Mutations in a minibinder against an archaeal DUF5615 domain-containing protein

The target was a DUF5615 domain-containing protein from Archaea.

Target sequence: MKFIADENVPLKAIEKLREDMDIKSVIEIKKGMRDLEIVKISSEEKAVIITFDKDFGRLATVSKVKPFGVILLRIQPKSIEYIYKYIKWLIKMNINFNGKLIIARENNIREIKIK

Starting binder sequence: MSEEEQEEFMESFENMRRLMYRLADERGYDVLDLDFTPDAAGNLRLEAELRPKDGRSSRTRYIDLTAKDEAELKEKLRAQ

Folding the sequences together gives this model.
């Protein structure tokens, strides 16, 4: 399963996550990438988007081109270690993220079918 | 939330998610929306929106369950 992280996910957390998953940051591809460009890459490369941008969930549901999947983090970004651990816990659940929007909070998780 | 509490929440979500999807599939439904939240009193709440796979009707089904613990919540879900 491939993952692509938006620029608001700390690169240091992504570097730690690479030991456990196939993940890249958008800033490693191109700086200043727009949300619709990220959706296009997600669809074409079958990569699940990871982002803190809460408006991205609405964009993902209304866009003509649908992302492969979206994880919307709505947790407090307390530290790089916390962000890394939270994402690792979520991935360990072995969820099929294809065609889904996951809205992830500390004490609530919501899963919405988008395809 | 402590690290132990977070891990317990994640385990409960995983267990309830697997059961919800298994029961939905057995009964011929797609899961459109699944929402899992422990409340402030420690009760668990599972909400789901289901749609028949066969597409013959717009018979969307809604599930909204609360329970004191995971075991009770599973029992209530199976009775749906």
């Amino acid at each position: 399963m491939k993952f692509i992280a938006d620029e608001n996910v700390p690169l240091k957390a992504i570097e730690k996550l690479r030991e456990d998953m196939d993940i890249k940051s958008v800033i490693e591809i191109k700086k200043g990438m727009r949300d619709l460009e990220i959706v296009k890459i997600s669809s074409e490369e079958k990569a699940v988007i990871i982002t803190f941008d809460k408006d991205f969930g609405r964009l993902a549901t209304v866009s003509k081109v649908k992302p492969f999947g979206v994880i919307l983090l709505r947790i407090q970004p307390k530290s790089i270690e916390y962000i890394y651990k939270y994402i690792k816990w979520l991935i360990k659940m072995n969820i099929n993220f294809n065609g889904k929007l996951i809205i992830a909070r500390e004490n609530n998780i919501r899963e919405i079918k988008i395809k | 939330m402590s690290e132990e509490e977070q891990e317990e929440f994640m385990e409960s979500f995983e267990n309830m998610r697997r059961l919800m999807y298994r029961l939905a599939d057995e009964r011929g439904y797609d899961v459109l929306d699944l929402d899992f939240t422990p409340d402030a009193a420690g009760n668990l709440r599972l909400e789901a929106e289901l749609r028949p796979k066969d597409g013959r009707s717009s018979r969307t089904r809604y599930i909204d369950l609360t329970a004191k613990d995971e075991a009770e919540l599973k029992e209530k879900l199976r009775a749906q």

All structures and binding outcomes described here are computational predictions, and none comes from an assay.

Trial 1. The starting binder, which was the first working design, received F13S/E14K/V31I/A48L. In its first helix, F13 had packed against target M93 and I109, and E14 against M93. In its strands, V31 had grazed target K113 and A48 had made no steady contact. Relative to the working design, the computed effect on binding was negative. K14 still met M93, but S13 only brushed it and no longer reached I109. A small polar residue may suit this hydrophobic patch poorly, although the four mutations could not be separated.

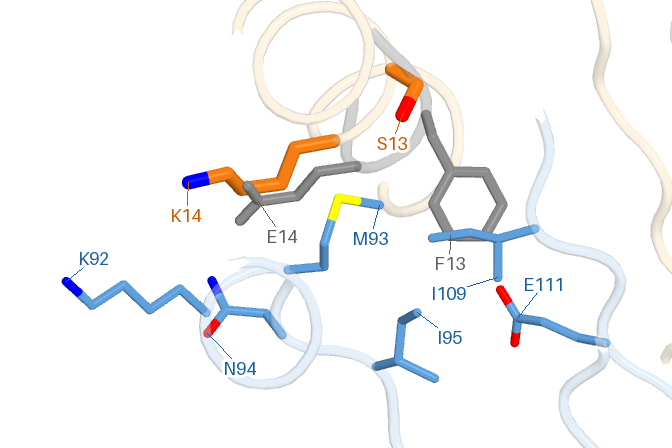
F13S/E14K near target M93, I95 and I109, with old side chains in gray, new ones in orange and target residues in blue. Each close-up shows one of several predicted models, with close polar atoms joined by dashes; the text follows the consensus of the predictions, so the two can differ.

Trial 2. R17L/L32W/D33N/P38Y changed one helical position and three in the binder's first strand. R17 had packed on target I95 and formed a salt bridge with E111, despite the like charge of nearby K100. L32 had paired its backbone with target K113, D33 had bridged to R110, and P38 had rested on N107. Predicted engagement of the target waned sharply, and no reliable bound arrangement emerged. Removing the charges behind two salt bridges was a plausible cause.

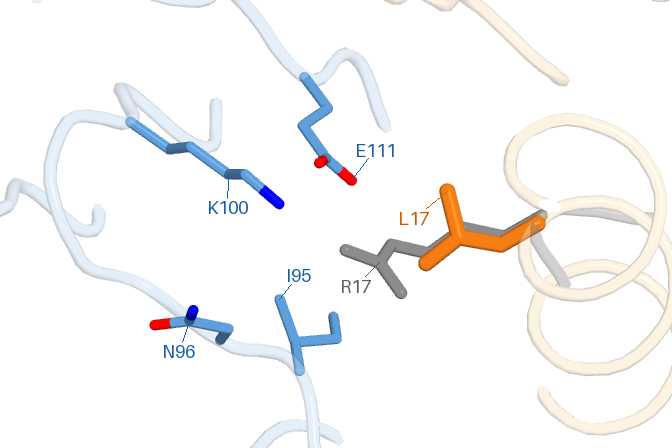
R17L overlaid on the working design's pose, near target I95, K100 and E111.

Trial 3. Q6R/E14K altered the first helix, where Q6 had packed against target Y86, W89 and E106 and hydrogen-bonded to the E106 backbone, and E14 had touched M93. The pair was predicted to stabilize binding and entered the working design. R6 kept the glutamine's contacts and added a salt bridge to E106, while K14 remained on M93. Arginine can lie along aromatic rings while presenting its charge to a carboxylate, which made it the likelier contributor, though it was not tested alone.

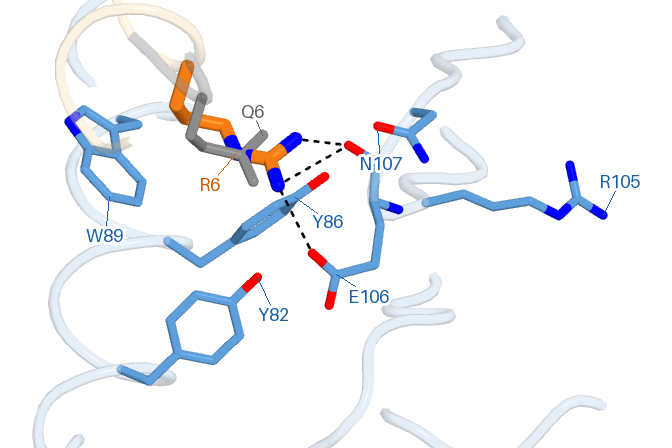
Q6R near target Y86, W89 and E106.

Trial 4. E7A/R17L replaced two charged helical residues. E7 had lain against target W89, and R17 against I95 and E111, forming a salt bridge with the latter. The modelled result was a large regression from the working design, leaving no dependable complex to inspect. R17L was shared with trial 2, suggesting that leucine's hydrophobic bulk could not substitute for arginine's reach and charge.

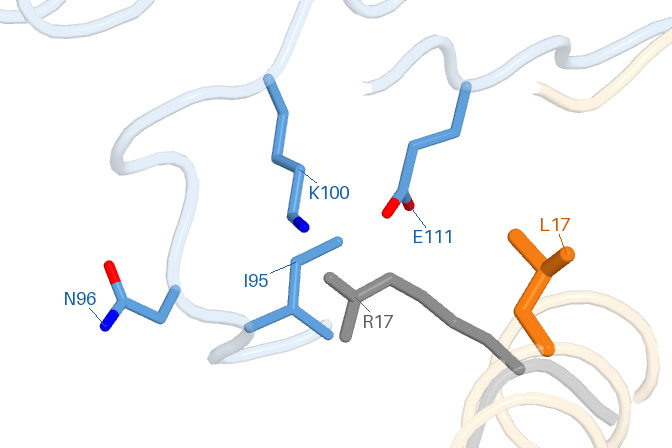
R17L superimposed on the working design's pose, beside target I95, K100 and E111.

Trial 5. In E3D/F36L/P38A/Y62H, helical E3 had bridged to target K85 and packed on W89. In the first strand, the F36 backbone had bonded to target N108 and I109, and P38 had grazed N107. Y62, in the third strand, had no steady contact. The predicted interface was better than that of the working design, and all four mutations were carried forward. D3 kept the salt bridge, L36 kept the backbone bonds, and H62 stayed clear of the target. A38 gained a backbone hydrogen bond with target N107. Alanine has the amide hydrogen that proline lacks, so extended strand pairing was a reasonable, if unisolated, explanation.

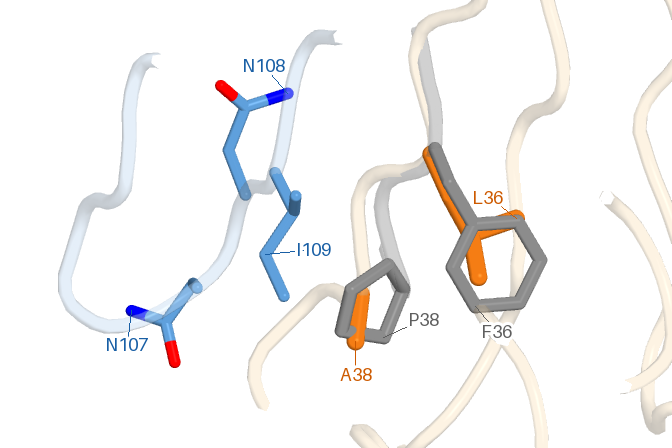
F36L/P38A alongside target N107, N108 and I109.

Trial 6. F13A/K53R removed the ring that had packed on target M93 and I109 and changed a loop lysine with no steady target contact. The pair had a roughly neutral influence on predicted binding and was not retained. A13 only skimmed M93, and R53 remained off the interface. The ring appeared dispensable in this background, so lost bulk alone was an uncertain explanation for trial 1.

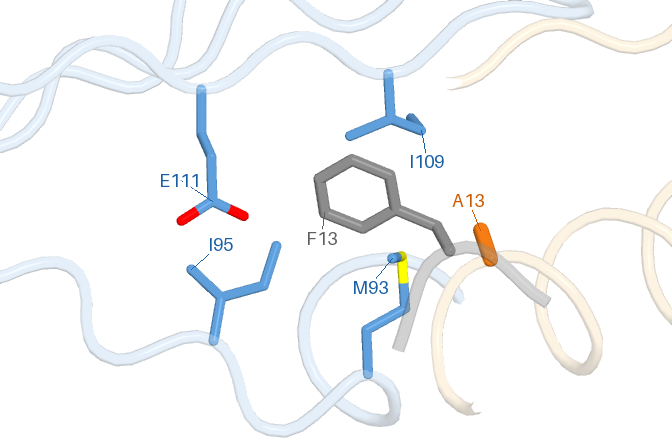
F13A near target M93 and I109.

Trial 7. M10V/Y21F/L34Y/E75R involved both helices and the first strand. M10 had nestled among target Y86, W89, L90, M93 and I109. Y21 had hydrogen-bonded to target K100 and E111, L34 had paired with the E111 backbone, and E75 had no steady contact. Computed against the working design, the outcome was negative for binding. V10 touched target W89, K92 and M93, a shallower set of contacts. F21, lacking the hydroxyl, lost both hydrogen bonds, while Y34 added one to E111. Either the reduced packing or the rearranged polar contacts could have been responsible.

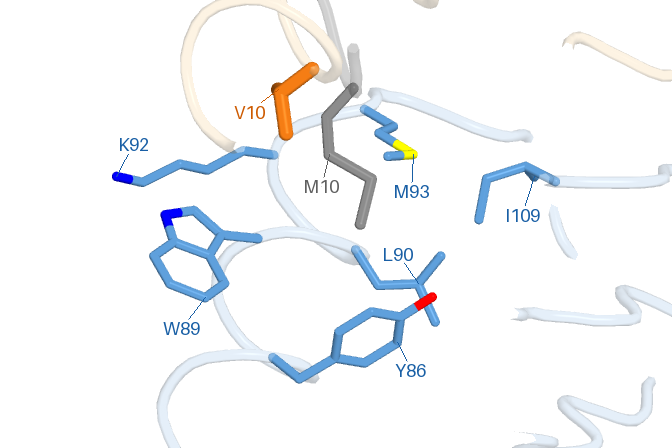
M10V among target Y86, W89, L90, M93 and I109.

Trial 8. M1Y/F9Y/D35G/L36M changed residues around target N107 to R110. Terminal M1 had touched N107, and helical F9 had covered N107, N108 and I109. D35 had hydrogen-bonded to N108 and leaned on R110, while L36 had supplied backbone bonds. Predicted engagement persisted essentially unchanged, and the working design stood. Y1 stayed on N107, Y9 bonded to the target E106 backbone, and M36 kept the strand pairing while packing on I109. These gains may have offset the N108 bond that G35 lost.

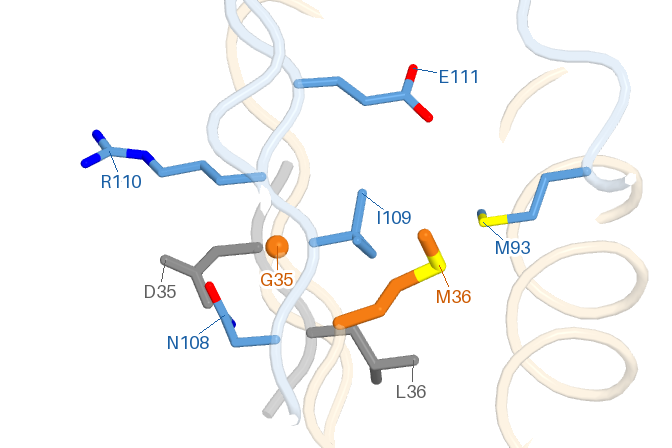
L36M/D35G beside target N108, I109 and R110.

Trial 9. E7A/F13E/R17V/L32V replaced the helical residues that had contacted target W89 (E7), M93 and I109 (F13), and I95 and E111 (R17), plus the strand residue paired with K113 (L32). The set was predicted to be strongly destabilizing for binding, and the binder could not be placed with confidence. Loss of R17 again accompanied a collapse, although a new carboxylate facing hydrophobic residues may also have contributed.

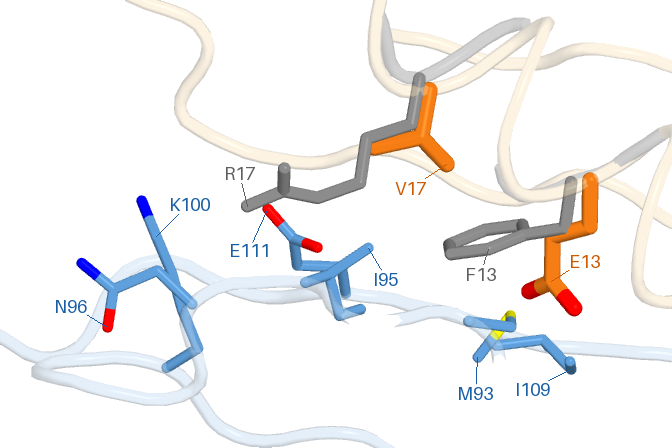
R17V/F13E laid over the working design's pose, near target M93, I95, I109 and E111.

Trial 10. In F13E/R51F, F13 had lain on target M93 and I109, and R51, in the second strand, had only brushed K113. The prediction was a steep regression from the working design, with no trustworthy binding geometry. R17 was intact this time, which directed suspicion toward F13E. Burying a charge against methionine and isoleucine, close to acidic target E111, would probably cost more than shortening the side chain to alanine. An effect of R51F was not excluded.

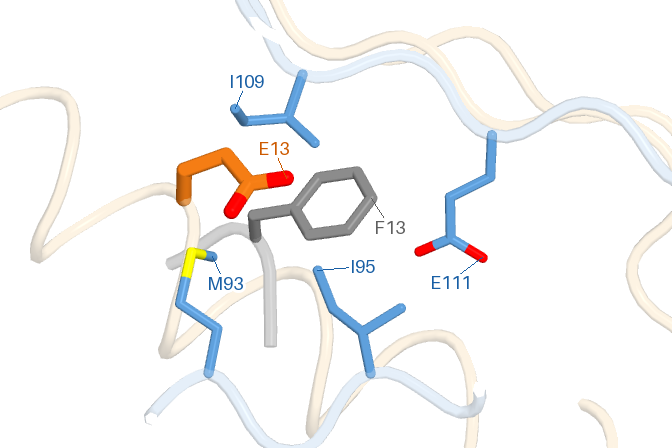
F13E near target M93, I109 and E111.

Trial 11. M10V/E72D shortened the methionine that had reached target Y86, W89, L90, M93 and I109, and a second-helix glutamate away from the interface. The modelled interface was about equal to that of the working design, which was kept. V10 again met W89, K92 and M93, and D72 made no steady contact. Valine's apparent acceptability suggested that the decline in trial 7 involved the accompanying mutations, perhaps those around target E111.

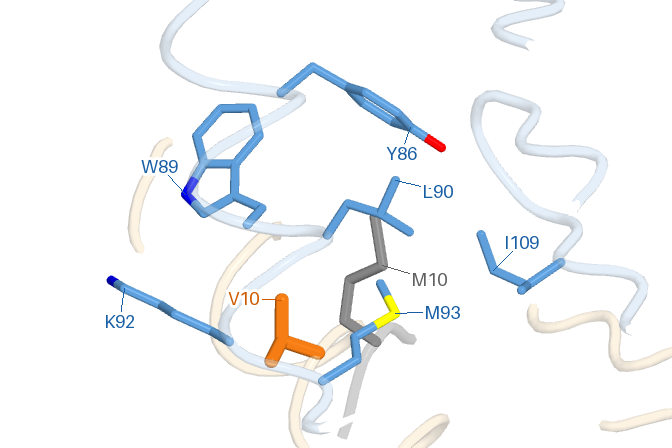
M10V near target W89, K92 and M93.

Trial 12. M1F/F9L/F13L/L34I exchanged four hydrophobic residues. M1 had touched target N107, F9 had spanned N107 to I109, F13 had covered M93 and I109, and L34 had paired with the E111 backbone. The set neither favored nor disfavored predicted binding appreciably and was not adopted. F1 grazed target E106, L9 kept only N107, and L13 made light contacts, while I34 preserved the pairing and packed on E111. Close aromatic packing therefore seemed inessential at positions 9 and 13.

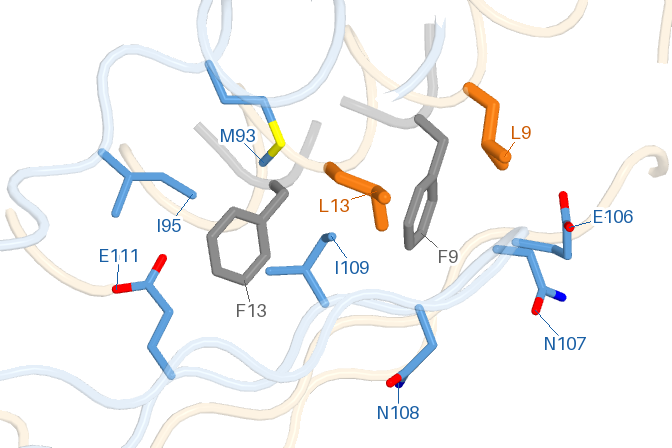
F13L/F9L near target M93, N107, N108 and I109.

Trial 13. R6E/A38P altered both residues that had gained polar bonds to the target's E106–N107 loop. R6 had bridged to E106, hydrogen-bonded to its backbone and to Y82, and packed on Y86 and W89. A38 had paired with N107. The computed effect on binding was strongly negative. E6 merely grazed W89, P38 touched N107 without the backbone bond, and binder D3 lost its bridge to target K85. Repulsion from E106 and shorter strand pairing probably combined.

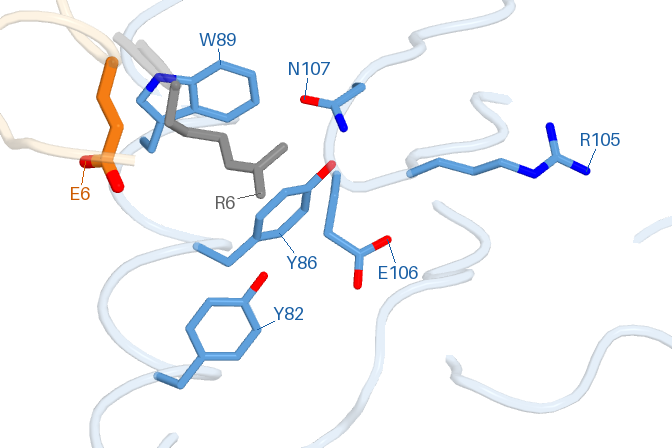
R6E near target Y82, Y86, W89 and E106.

Trial 14. M10V/F13A reduced two neighboring helical side chains that had both packed on target M93 and I109, with M10 also reaching Y86, W89 and L90. Engagement was predicted to remain about the same, and the working design was unchanged. V10 and A13 both touched M93, binder F9 gained contact with it, and binder E7 hydrogen-bonded to target W89. Neighboring residues may thus have compensated for the smaller nonpolar side chains.

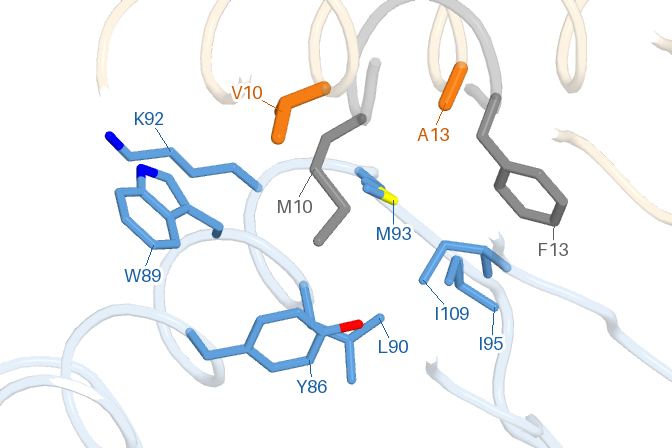
M10V/F13A near target W89, M93 and I109.

Trial 15. R6F/R17T/L36Y/A38V replaced the arginines that had bridged to target E106 and E111, and two strand residues whose backbones had bonded to N107, N108 and I109. The variant was predicted to destabilize binding severely, and no credible complex was obtained. Losing both salt bridges was a likely cause, consistent with every earlier replacement of R17, though crowding by the new side chains could not be assessed.

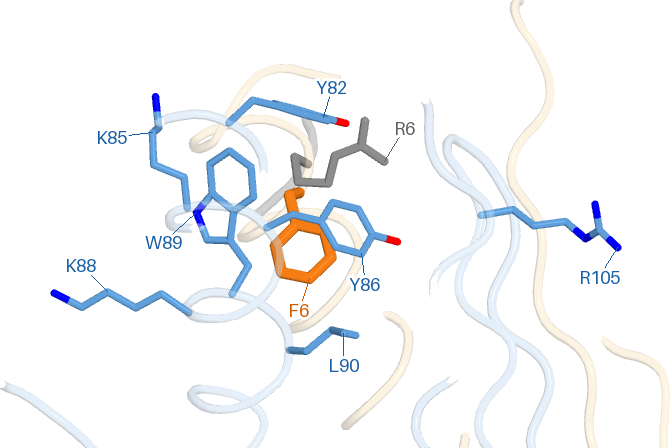
R6F overlaid on the working design's pose, near target Y82, Y86 and W89.

Trial 16. In D3Y/R6D/K14S/V31I, D3 had bridged to target K85, R6 had engaged Y82, Y86, W89 and E106, K14 had rested on M93, and V31 had grazed K113. The modelled outcome was a regression from the working design. Y3 packed on K85 without a salt bridge, D6 barely reached Y82, S14 only skimmed M93, and I31 behaved like valine. As in trial 13, a short acidic residue at position 6 seemed ill suited to the aromatic surface and nearby E106.

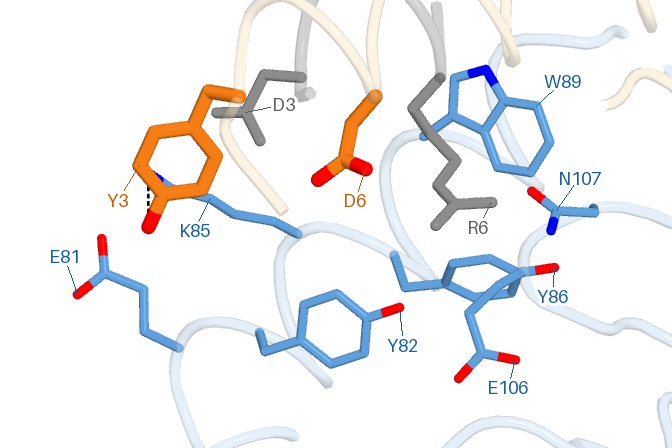
R6D/D3Y near target Y82, K85, W89 and E106.

Trial 17. L32W/L36W enlarged two strand residues that had bonded through their backbones, L32 to target K113 and L36 to N108 and I109. The predicted interface was comparable to that of the working design, so neither mutation was kept. All these bonds survived, and W32 also packed on K113. The pairing evidently depended little on these side chains, which also made L32W an unlikely cause of the result in trial 2.

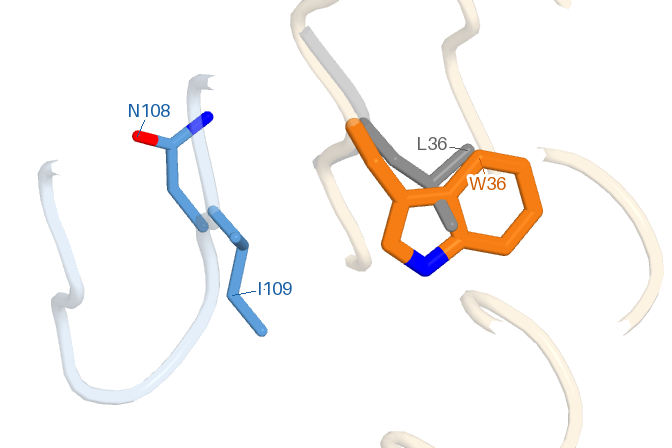
L36W beside target N108 and I109.

Trial 18. D3S/R6M/M10Q/F13Y changed four helical residues. D3 had bridged to target K85, R6 had bridged to E106 beside Y82, Y86 and W89, and M10 and F13 had shared the M93–I109 patch. The influence on predicted binding was approximately neutral, and the working design remained. S3 left the interface, M6 packed on Y82 and E106, and Q10 kept only W89. Y13 retained the ring's packing and added a hydrogen bond to target E111. That bond may have offered some compensation, but the contacts did not fully explain how two lost salt bridges were tolerated.

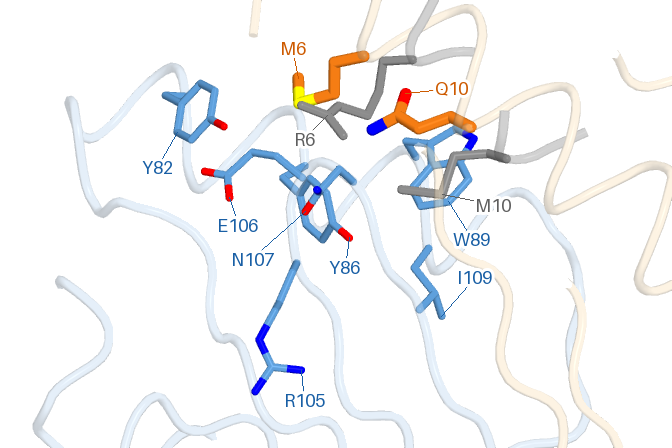
R6M/M10Q near target Y82, W89 and E106.

The best design overall came from trial 5 and carried E3D/Q6R/E14K/F36L/P38A/Y62H. It was predicted to bind far better than the starting binder, through a confidently modelled interface.

Final binder sequence: MSDEEREEFMESFKNMRRLMYRLADERGYDVLDLDLTADAAGNLRLEAELRPKDGRSSRTRHIDLTAKDEAELKEKLRAQ

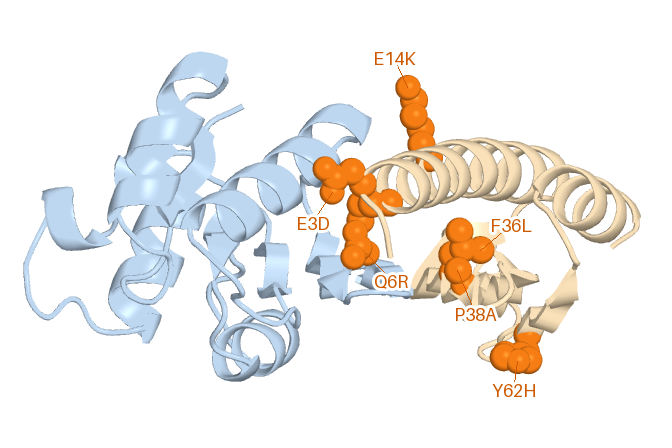
The whole final complex, with the target in pale blue, the binder in pale orange and side chains that differ from the start as orange spheres.

The predictions favored a binder that paired a strand with target N107 to K113 and laid a helix across Y86, W89, M93 and I109. Backbone bonds from binder positions 32, 34, 36 and 38 carried the pairing. Large side chains were tolerated at 32 and 36, while alanine at 38 allowed a bond that proline could not make.

On the helix, the predictions most consistently favored R17 opposite target E111, with Y21 hydrogen-bonding beside it. Every variant lacking R17 lost its modelled binding mode, although each carried other mutations too. Position 6 was best served by arginine reaching target E106, with methionine tolerated in one combination. Positions 9, 10 and 13 accepted various uncharged side chains, and the salt bridge from position 3 to target K85 appeared optional. The changes to avoid, on these predictions, were replacing R17, placing an acidic residue at position 6 or 13, and restoring proline at 38.